# Minibinder variants against a papain-like cysteine protease family protein from Oxalobacteraceae

Target sequence: MSSMILPFEMAPQQGGLLCWAAVAVSLRRFYRKQESIDQIAFARSLLGANCNQVCQPLRALNHAGLRYREHSGPIPLADIEQQLMSGHPVLIAARYFIGWHLLVLHGIGHGTQMMIADSLHGPSRASYADLTAAYREHYLWSHTYCLAPAGDDE

Starting design: SEELFKKLNPGEKKRYREILKMMEKHPIYRKATPEFQELIRDRLIDLLKAGQITPENFDKFVLK

Backbone model:
Amino acid sequence: MSSMILPFEMAPQQGGLLCWAAVAVSLRRFYRKQESIDQIAFARSLLGANCNQVCQPLRALNHAGLRYREHSGPIPLADIEQQLMSGHPVLIAARYFIGWHLLVLHGIGHGTQMMIADSLHGPSRASYADLTAAYREHYLWSHTYCLAPAGDDE
Amino acid sequence: SEELFKKLNPGEKKRYREILKMMEKHPIYRKATPEFQELIRDRLIDLLKAGQITPENFDKFVLK
Repeated sequence: MSSMILPFEMAPQQGGLLCWAAVAVSLRRFYRKQESIDQIAFARSLLGANCNQVCQPLRALNHAGLRYREHSGPIPLADIEQQLMSGHPVLIAARYFIGWHLLVLHGIGHGTQMMIADSLHGPSRASYADLTAAYREHYLWSHTYCLAPAGDDE
Repeated sequence: SEELFKKLNPGEKKRYREILKMMEKHPIYRKATPEFQELIRDRLIDLLKAGQITPENFDKFVLK
């Protein structure tokens, strides 16, 4: 198994409900490496001064100029590998008791360990099997977001 | 959590206590680690300050 690790860096979230903002600005920086976007300014431009609120992932990504498609539940490991090989991190929404949290899968390392970037808990590694069971024993993988294909629906 | 709770206004404090009583009875909350329970309480406070959660819509936040 060859490893695939993208040079993605996650900004720490600057508010308890701001994982969407941290993820969006970090993905924008990944694709447009010459642009620096302040996370709070980004969140305020979308939601106003009281920006520490829940925001739908697609709305946040669209505000960052990134078009993603939403998939229900986990996607197959082979699809994650295809996205990473194509240069695209995979975004995961994982639900917990009273909410959800966003993670970015940006690589597969030695031993087929998925490389996870997390704006709240920091970086970690987990197998696909472990991640589909529960992330950090408490988060349940509920949705997957992949960069939308350029003009071809197949 | 105690310091974040103190920053809530009286109405938010009342709603926090109502929701906390509902959470304390829920199996997912009761089985969570103390550290994750504190994370949940902190996020409840943030949701209350944002006006996004109430005792009436609490069930919509808990996974079905």

The structures and binding outcomes below all come from a structure prediction model. They are reasonable guesses, not measurements.

## Histidine in place of Thr33, proline in place of Phe36, glutamate in place of Asp46

Predicted binding was much weaker with these three mutations together. The starting design therefore remained the reference, which changes only when a variant is predicted to bind more strongly. Phe36, in helix 4, had rested against the target's Tyr96, His138 and Tyr139. Proline kept the first two contacts and added a backbone hydrogen bond to Tyr96, but lost Tyr139. In the loop before that helix, His33 only grazed the target's Glu137. Glu46 touched Gly16 and Leu17 and hydrogen-bonded to Asn52. The loss of a large aromatic side chain at 36 may have outweighed these gains, though the mutations were not separated.

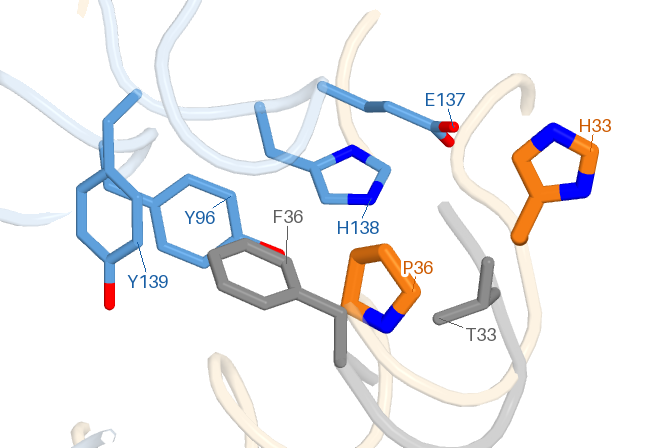
Close-up of proline in place of Phe36 and histidine in place of Thr33, near the target's Tyr96, Glu137, His138 and Tyr139 (old side chains gray, new ones orange, target residues blue). Throughout, dashed lines are the polar contacts of just the one model drawn; some don't hold up in repeat predictions, and the text doesn't count them.

## Phenylalanine in place of Met23, tryptophan in place of Asp46, isoleucine in place of Leu47

This variant's predicted binding was weaker, and the reference stood. Met23, in helix 2, had touched the target's Phe97, and phenylalanine reached Ile98 as well. In helix 4, Trp46 covered Gly16 and Leu17 where Asp46 had met only Leu17, while Ile47 kept Leu17 and added Ile98. Elsewhere, Phe58 lost its contact with Ile98. Since all three new side chains held or widened their contacts, the contacts do not explain the result.

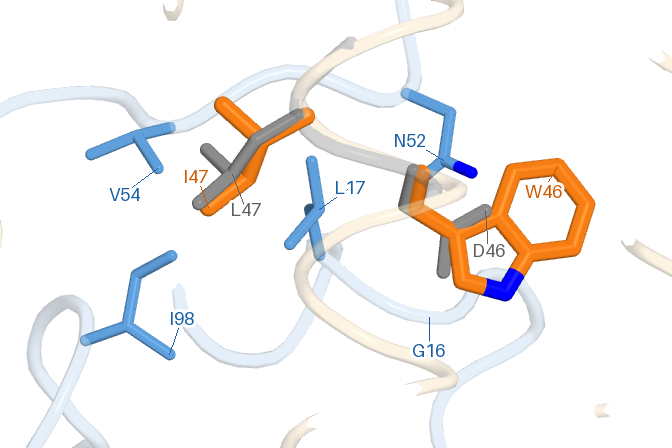
Close-up of tryptophan in place of Asp46 and isoleucine in place of Leu47, with the target's Gly16, Leu17, Asn52, Val54 and Ile98.

## Isoleucine in place of Leu47, tyrosine in place of Phe58

Predicted binding was reduced for this pair, so neither mutation was kept. Ile47 again touched the target's Leu17 and Ile98. The larger change was in helix 5, where Phe58 had sat against Phe97 and Ile98; Tyr58 made only slight contact with Phe97. Tyrosine's polar hydroxyl may suit this greasy patch less well than plain phenylalanine, but Ile47 could also have contributed.

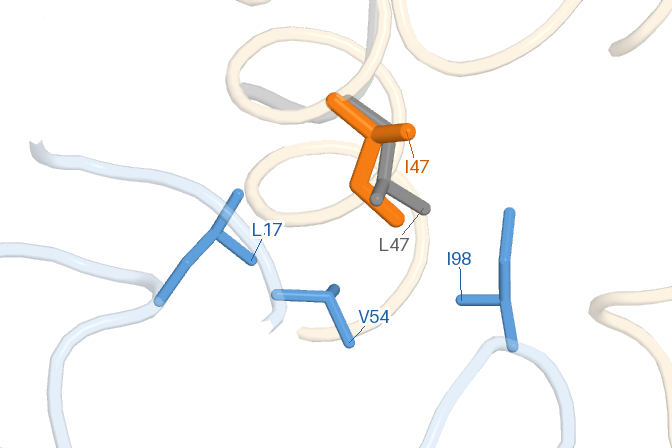
Close-up of isoleucine in place of Leu47, with the target's Leu17, Val54 and Ile98.

## Valine in place of Phe36, lysine in place of Arg43

Weaker predicted binding followed from this combination, and the reference was unchanged. Val36 met only the target's His138, losing Tyr96 and Tyr139. One helical turn or two further along, Arg43 had made light contact with Gly16, Leu17 and Trp100. Lys43 rested against Tyr96, and its side chain hydrogen-bonded to the backbone of Gly16. Valine is smaller than phenylalanine and not aromatic, so it probably covered the target's aromatic residues poorly, whatever lysine added.

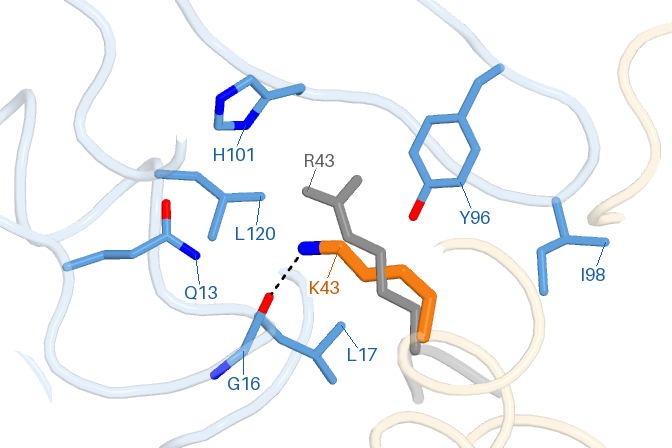
Close-up of lysine in place of Arg43, with the target's Gln13, Gly16, Leu17, Tyr96, Ile98, His101 and Leu120.

## Glutamine in place of Phe36, aspartate in place of Leu63

Here predicted binding was much weaker, and both mutations were dropped. Gln36 hydrogen-bonded to the target's His138 but no longer touched Tyr96 or Tyr139. Leu63, in the loop near the binder's C-terminus, had covered Arg95 and Leu140. Asp63 instead formed a salt bridge with Arg95 and hydrogen bonds with the backbone of Phe97. A polar side chain at 36 seems a poor substitute for an aromatic one, but this pair cannot show how much Asp63 helped or hurt.

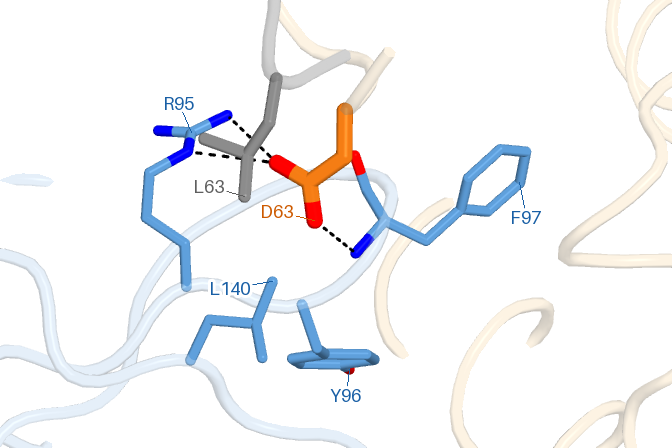
Close-up of aspartate in place of Leu63, with the target's Arg95, Tyr96, Phe97 and Leu140.

## Arginine in place of Ala32, leucine in place of Ala50

The two mutations together gave much weaker predicted binding, leaving the reference in place. Arg32, in a loop, gained a hydrogen bond to the target's His138, which Ala32 had only grazed. At the end of helix 4, Ala50 had touched Gln53, whereas Leu50 held no steady contact with the target. Nearby, Leu47 lost Leu17, Gln52 lost its hydrogen bond to the backbone of Val54, and Phe58 lost Ile98. Leucine is bulkier than alanine and may not have fitted at 50, which would agree with the losses around it.

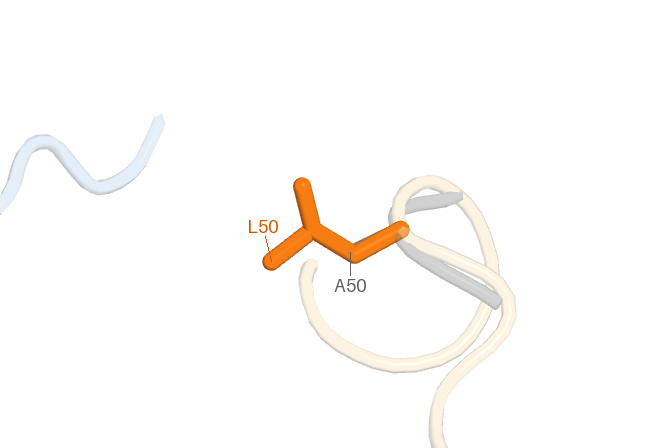
Close-up of leucine in place of Ala50, with the old binder laid onto the new pose and no target residue close enough to be drawn.

## Leucine in place of Phe36, valine in place of Leu44

Predicted binding was weaker for this variant, and neither mutation was carried forward. Leu36 kept only the target's His138 out of Phe36's three partners. Val44, also in helix 4, brushed Ile98 much as Leu44 had, while neighbouring Ile40 lost its contact with Ile98. Leucine is greasy but not aromatic, so greasiness alone may not replace phenylalanine at 36.

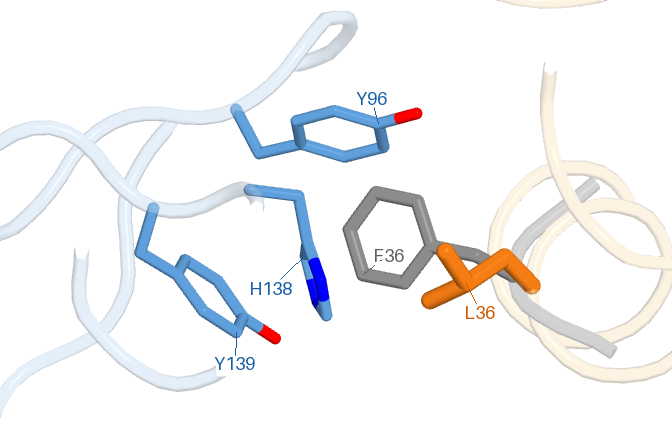
Close-up of leucine in place of Phe36, with the target's Tyr96, His138 and Tyr139.

## Glutamine in place of Asp46, tyrosine in place of Phe61

With these mutations, predicted binding was reduced and the reference held. Gln46 reached more of the target than Asp46 had: it touched Gly16 and Leu17 and hydrogen-bonded to Asn52 and the backbone of Gly16. Tyr61, in helix 5, still rested on Ile98, as Phe61 had. Leu39 lost Leu120. That one loss seems a thin explanation, and the contacts otherwise give no reason for the weaker prediction.

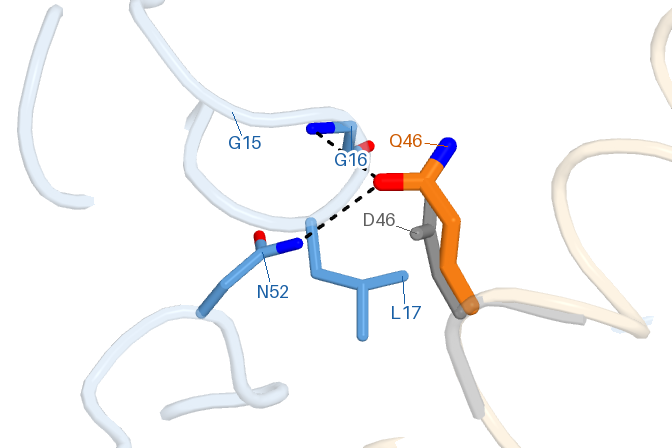
Close-up of glutamine in place of Asp46, with the target's Gly15, Gly16, Leu17 and Asn52.

## Isoleucine in place of Arg43, leucine in place of Asp46

Both charged residues became greasy ones, and predicted binding was weaker, so the reference kept Arg43 and Asp46. Ile43 settled against the target's Leu17, Tyr96 and Ile98, which is more than Arg43's light contacts had offered. Leu46 touched Gly16 as well as Leu17. More contact did not bring a better prediction here, and the contacts do not say why.

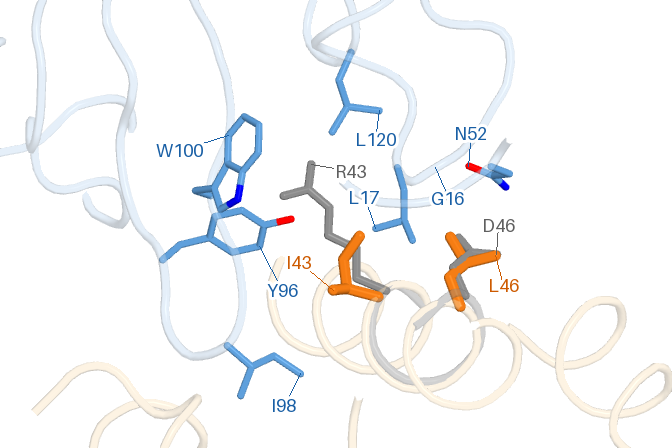
Close-up of isoleucine in place of Arg43 and leucine in place of Asp46, with the target's Gly16, Leu17, Asn52, Tyr96, Ile98, Trp100 and Leu120.

## Tyrosine in place of Ile28, serine in place of Asp46, isoleucine in place of Phe58

This trio's predicted binding was much weaker, and all three mutations were discarded. Tyr28, in helix 3, still met the target's Phe97, and Ser46 still met Leu17. Ile58, however, held no steady contact where Phe58 had covered Phe97 and Ile98. Several binder residues gained contact with Ile98, but Phe36 lost Tyr96. The smaller, non-aromatic side chain at 58 probably left Phe97 less well covered.

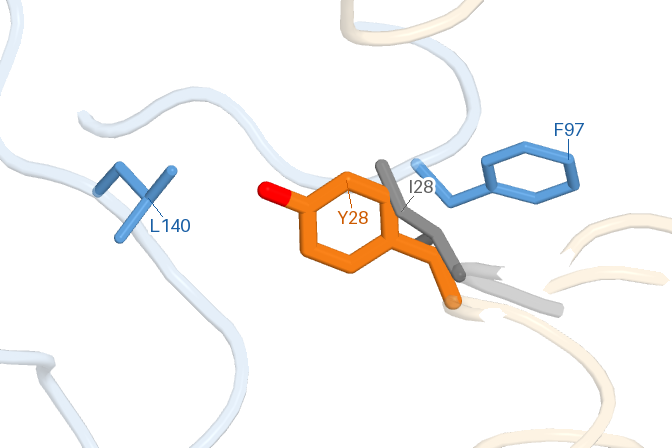
Close-up of tyrosine in place of Ile28, with the target's Phe97 and Leu140.

## Lysine in place of Tyr29, histidine in place of Val62

Predicted binding was about unchanged, so the reference was retained. Tyr29, in helix 3, and Val62, near the C-terminus, had both rested on the target's Phe97. Lys29 lost steady contact, and His62 only skimmed Arg95 and Phe97. Leu44 and Ile53 both gained contact with Ile98, which may have offset those losses.

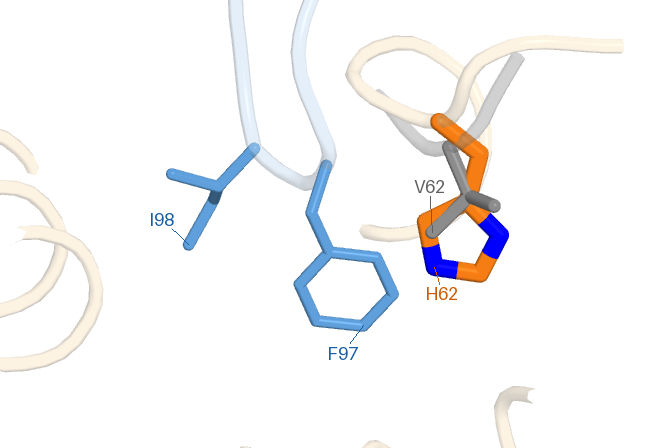
Close-up of histidine in place of Val62, with the target's Phe97 and Ile98.

## Isoleucine in place of Leu47, valine in place of Phe58

The pair's predicted binding was weaker, and the reference stayed as it was. Ile47 touched the target's Leu17, Val54 and Ile98, a wider set than Leu47's. Val58 lost all steady contact with Phe97 and Ile98. Valine is probably too small to do phenylalanine's job there, though Ile47 was present too.

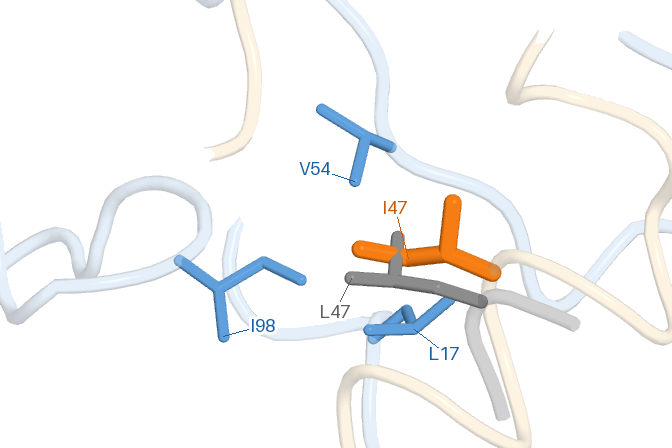
Close-up of isoleucine in place of Leu47, with the target's Leu17, Val54 and Ile98.

## Serine in place of Asp46, glycine in place of Leu63

Predicted binding was reduced by this combination, and neither mutation was adopted. Ser46 kept Asp46's contact with the target's Leu17. Gly63 paired with Phe97 through the backbone but gave up Leu63's contacts with Arg95 and Leu140. Glycine has no side chain to cover those residues, which may account for part of the drop.

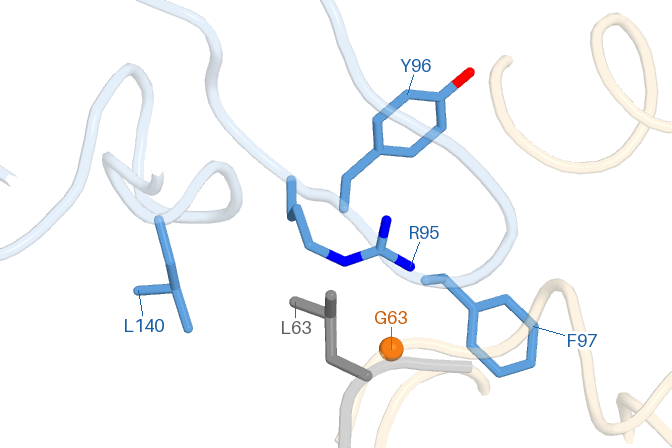
Close-up of glycine in place of Leu63, with the target's Arg95, Tyr96, Phe97 and Leu140.

## Alanine in place of Phe36, leucine in place of Val62

Much weaker predicted binding resulted, and the reference was again left alone. Ala36 still touched the target's Tyr96 and His138 but not Tyr139. Leu62 kept Phe97 and added a backbone hydrogen bond to Arg95. Alanine is far smaller than phenylalanine, so its remaining contacts were probably slighter.

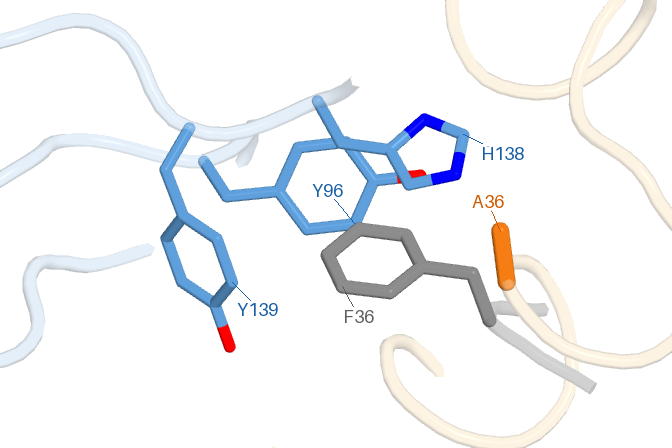
Close-up of alanine in place of Phe36, with the target's Tyr96, His138 and Tyr139.

## Methionine in place of Phe61, aspartate in place of Leu63

Predicted binding was stronger, and this variant became the new reference, carrying Met61 and Asp63. Met61 made only light contact with the target's Arg95, Phe97, Ile98 and Gly99, where Phe61 had rested on Ile98. Asp63 formed a salt bridge with Arg95 and hydrogen bonds with the backbone of Phe97. Arg43 also gained a hydrogen bond to the backbone of Ile98. Opposite charges at Asp63 and Arg95 plausibly helped, but the two mutations were not tested apart.

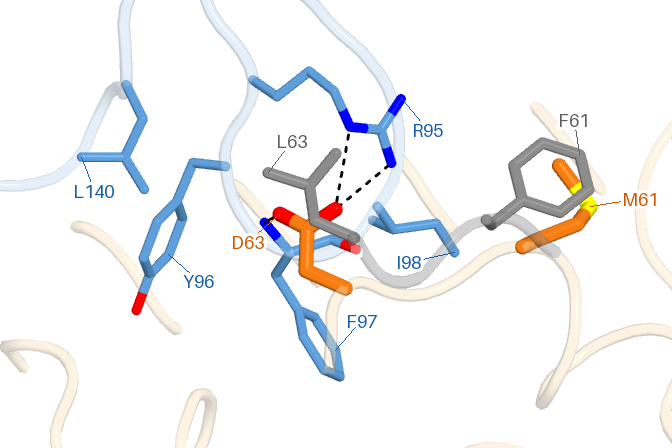
Close-up of aspartate in place of Leu63 and methionine in place of Phe61, with the target's Arg95, Tyr96, Phe97, Ile98 and Leu140.

## Lysine in place of Ile28, valine in place of Ile40, leucine in place of Asp63

Against the new reference, predicted binding improved again, and all three mutations were carried forward alongside Met61. Leu63, the starting residue restored, gave up the salt bridge but covered the target's Arg95, Tyr96, Phe97 and Leu140, still pairing with Phe97 through the backbone. Lys28 kept Phe97 and lost Tyr96. Val40 exchanged Tyr96 for Ile98 while holding Phe97. Arg43's side chain now hydrogen-bonded to the backbone of Gly16. Leucine's broad greasy contact may have made up for the lost charge pair, but credit cannot be divided among the three.

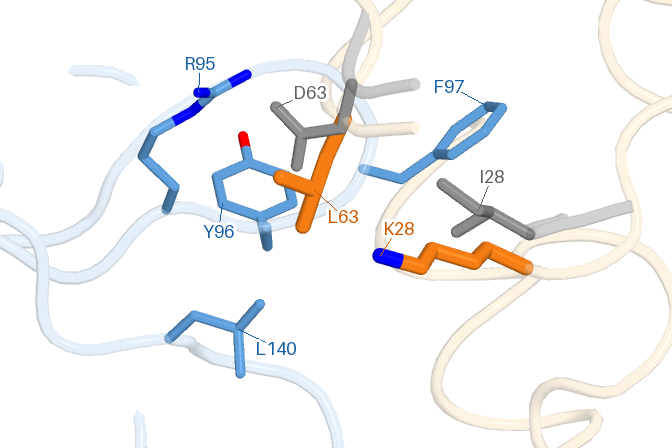
Close-up of leucine in place of Asp63 and lysine in place of Ile28, with the target's Arg95, Tyr96, Phe97 and Leu140.

## Asparagine in place of Thr33, histidine in place of Gln52

This variant had stronger predicted binding than the reference and replaced it, with both mutations kept. Thr33 had only grazed the target's Glu137 and His138; Asn33 hydrogen-bonded to both. In the loop after helix 4, His52 hydrogen-bonded to Gln53 and still touched Val54, but lost Gln52's hydrogen bond to the Val54 backbone. Phe36 also gained Phe97. Asparagine's polar side chain suits these polar neighbours, which may be part of the gain.

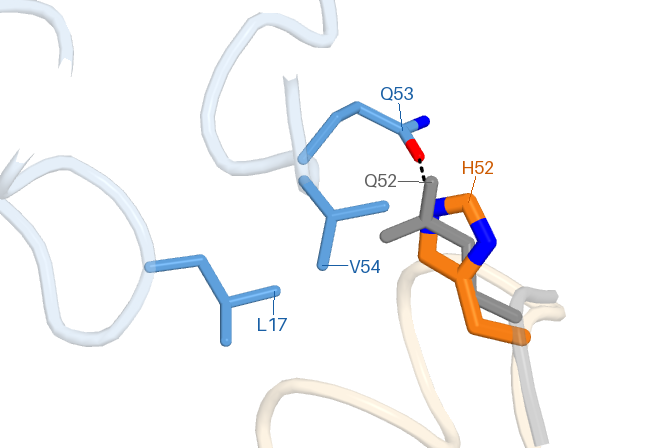
Close-up of histidine in place of Gln52, with the target's Leu17, Gln53 and Val54.

## The final design

The last variant was the best overall, with much stronger predicted binding than the starting design. It differs from the start by Lys28, Asn33, Val40, His52 and Met61.

Final design: SEELFKKLNPGEKKRYREILKMMEKHPKYRKANPEFQELVRDRLIDLLKAGHITPENFDKMVLK

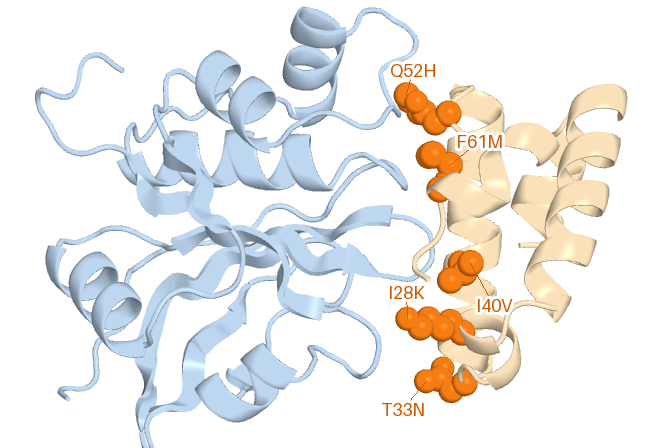
The whole final complex, with the target pale blue, the binder pale orange, and the side chains that differ from the starting design shown as orange spheres.

## What this target wants from a binder

The predictions favor a greasy, partly aromatic binder surface over the target's Tyr96, Phe97 and Ile98, with polar groups at its edges. Phenylalanine at 36 has the most consistent support: proline, valine, glutamine, leucine and alanine all appeared in weaker variants, though always with another mutation. Phenylalanine at 58 is favored in the same way over tyrosine, isoleucine and valine.

At 63, a side chain that engages Arg95 looks useful. Leucine and aspartate each featured in an improved variant, while glycine came with a weaker one. Position 28 tolerated lysine beside Phe97, and methionine at 61 came with a gain where tyrosine did not.

Near Glu137 and His138, the predictions favor a small polar residue such as asparagine at 33; histidine there came with a much weaker variant. Histidine at 52 is a reasonable choice beside Gln53. Aspartate at 46 and arginine at 43 are best left alone, since every replacement tried came in a weaker variant, even when it made more contacts. Leucine at 47 and alanine at 50 are also safer kept, with less certainty.

Above all, the predictions warn against shrinking the aromatic residues at 36 and 58, and against judging a mutation by how many contacts it adds.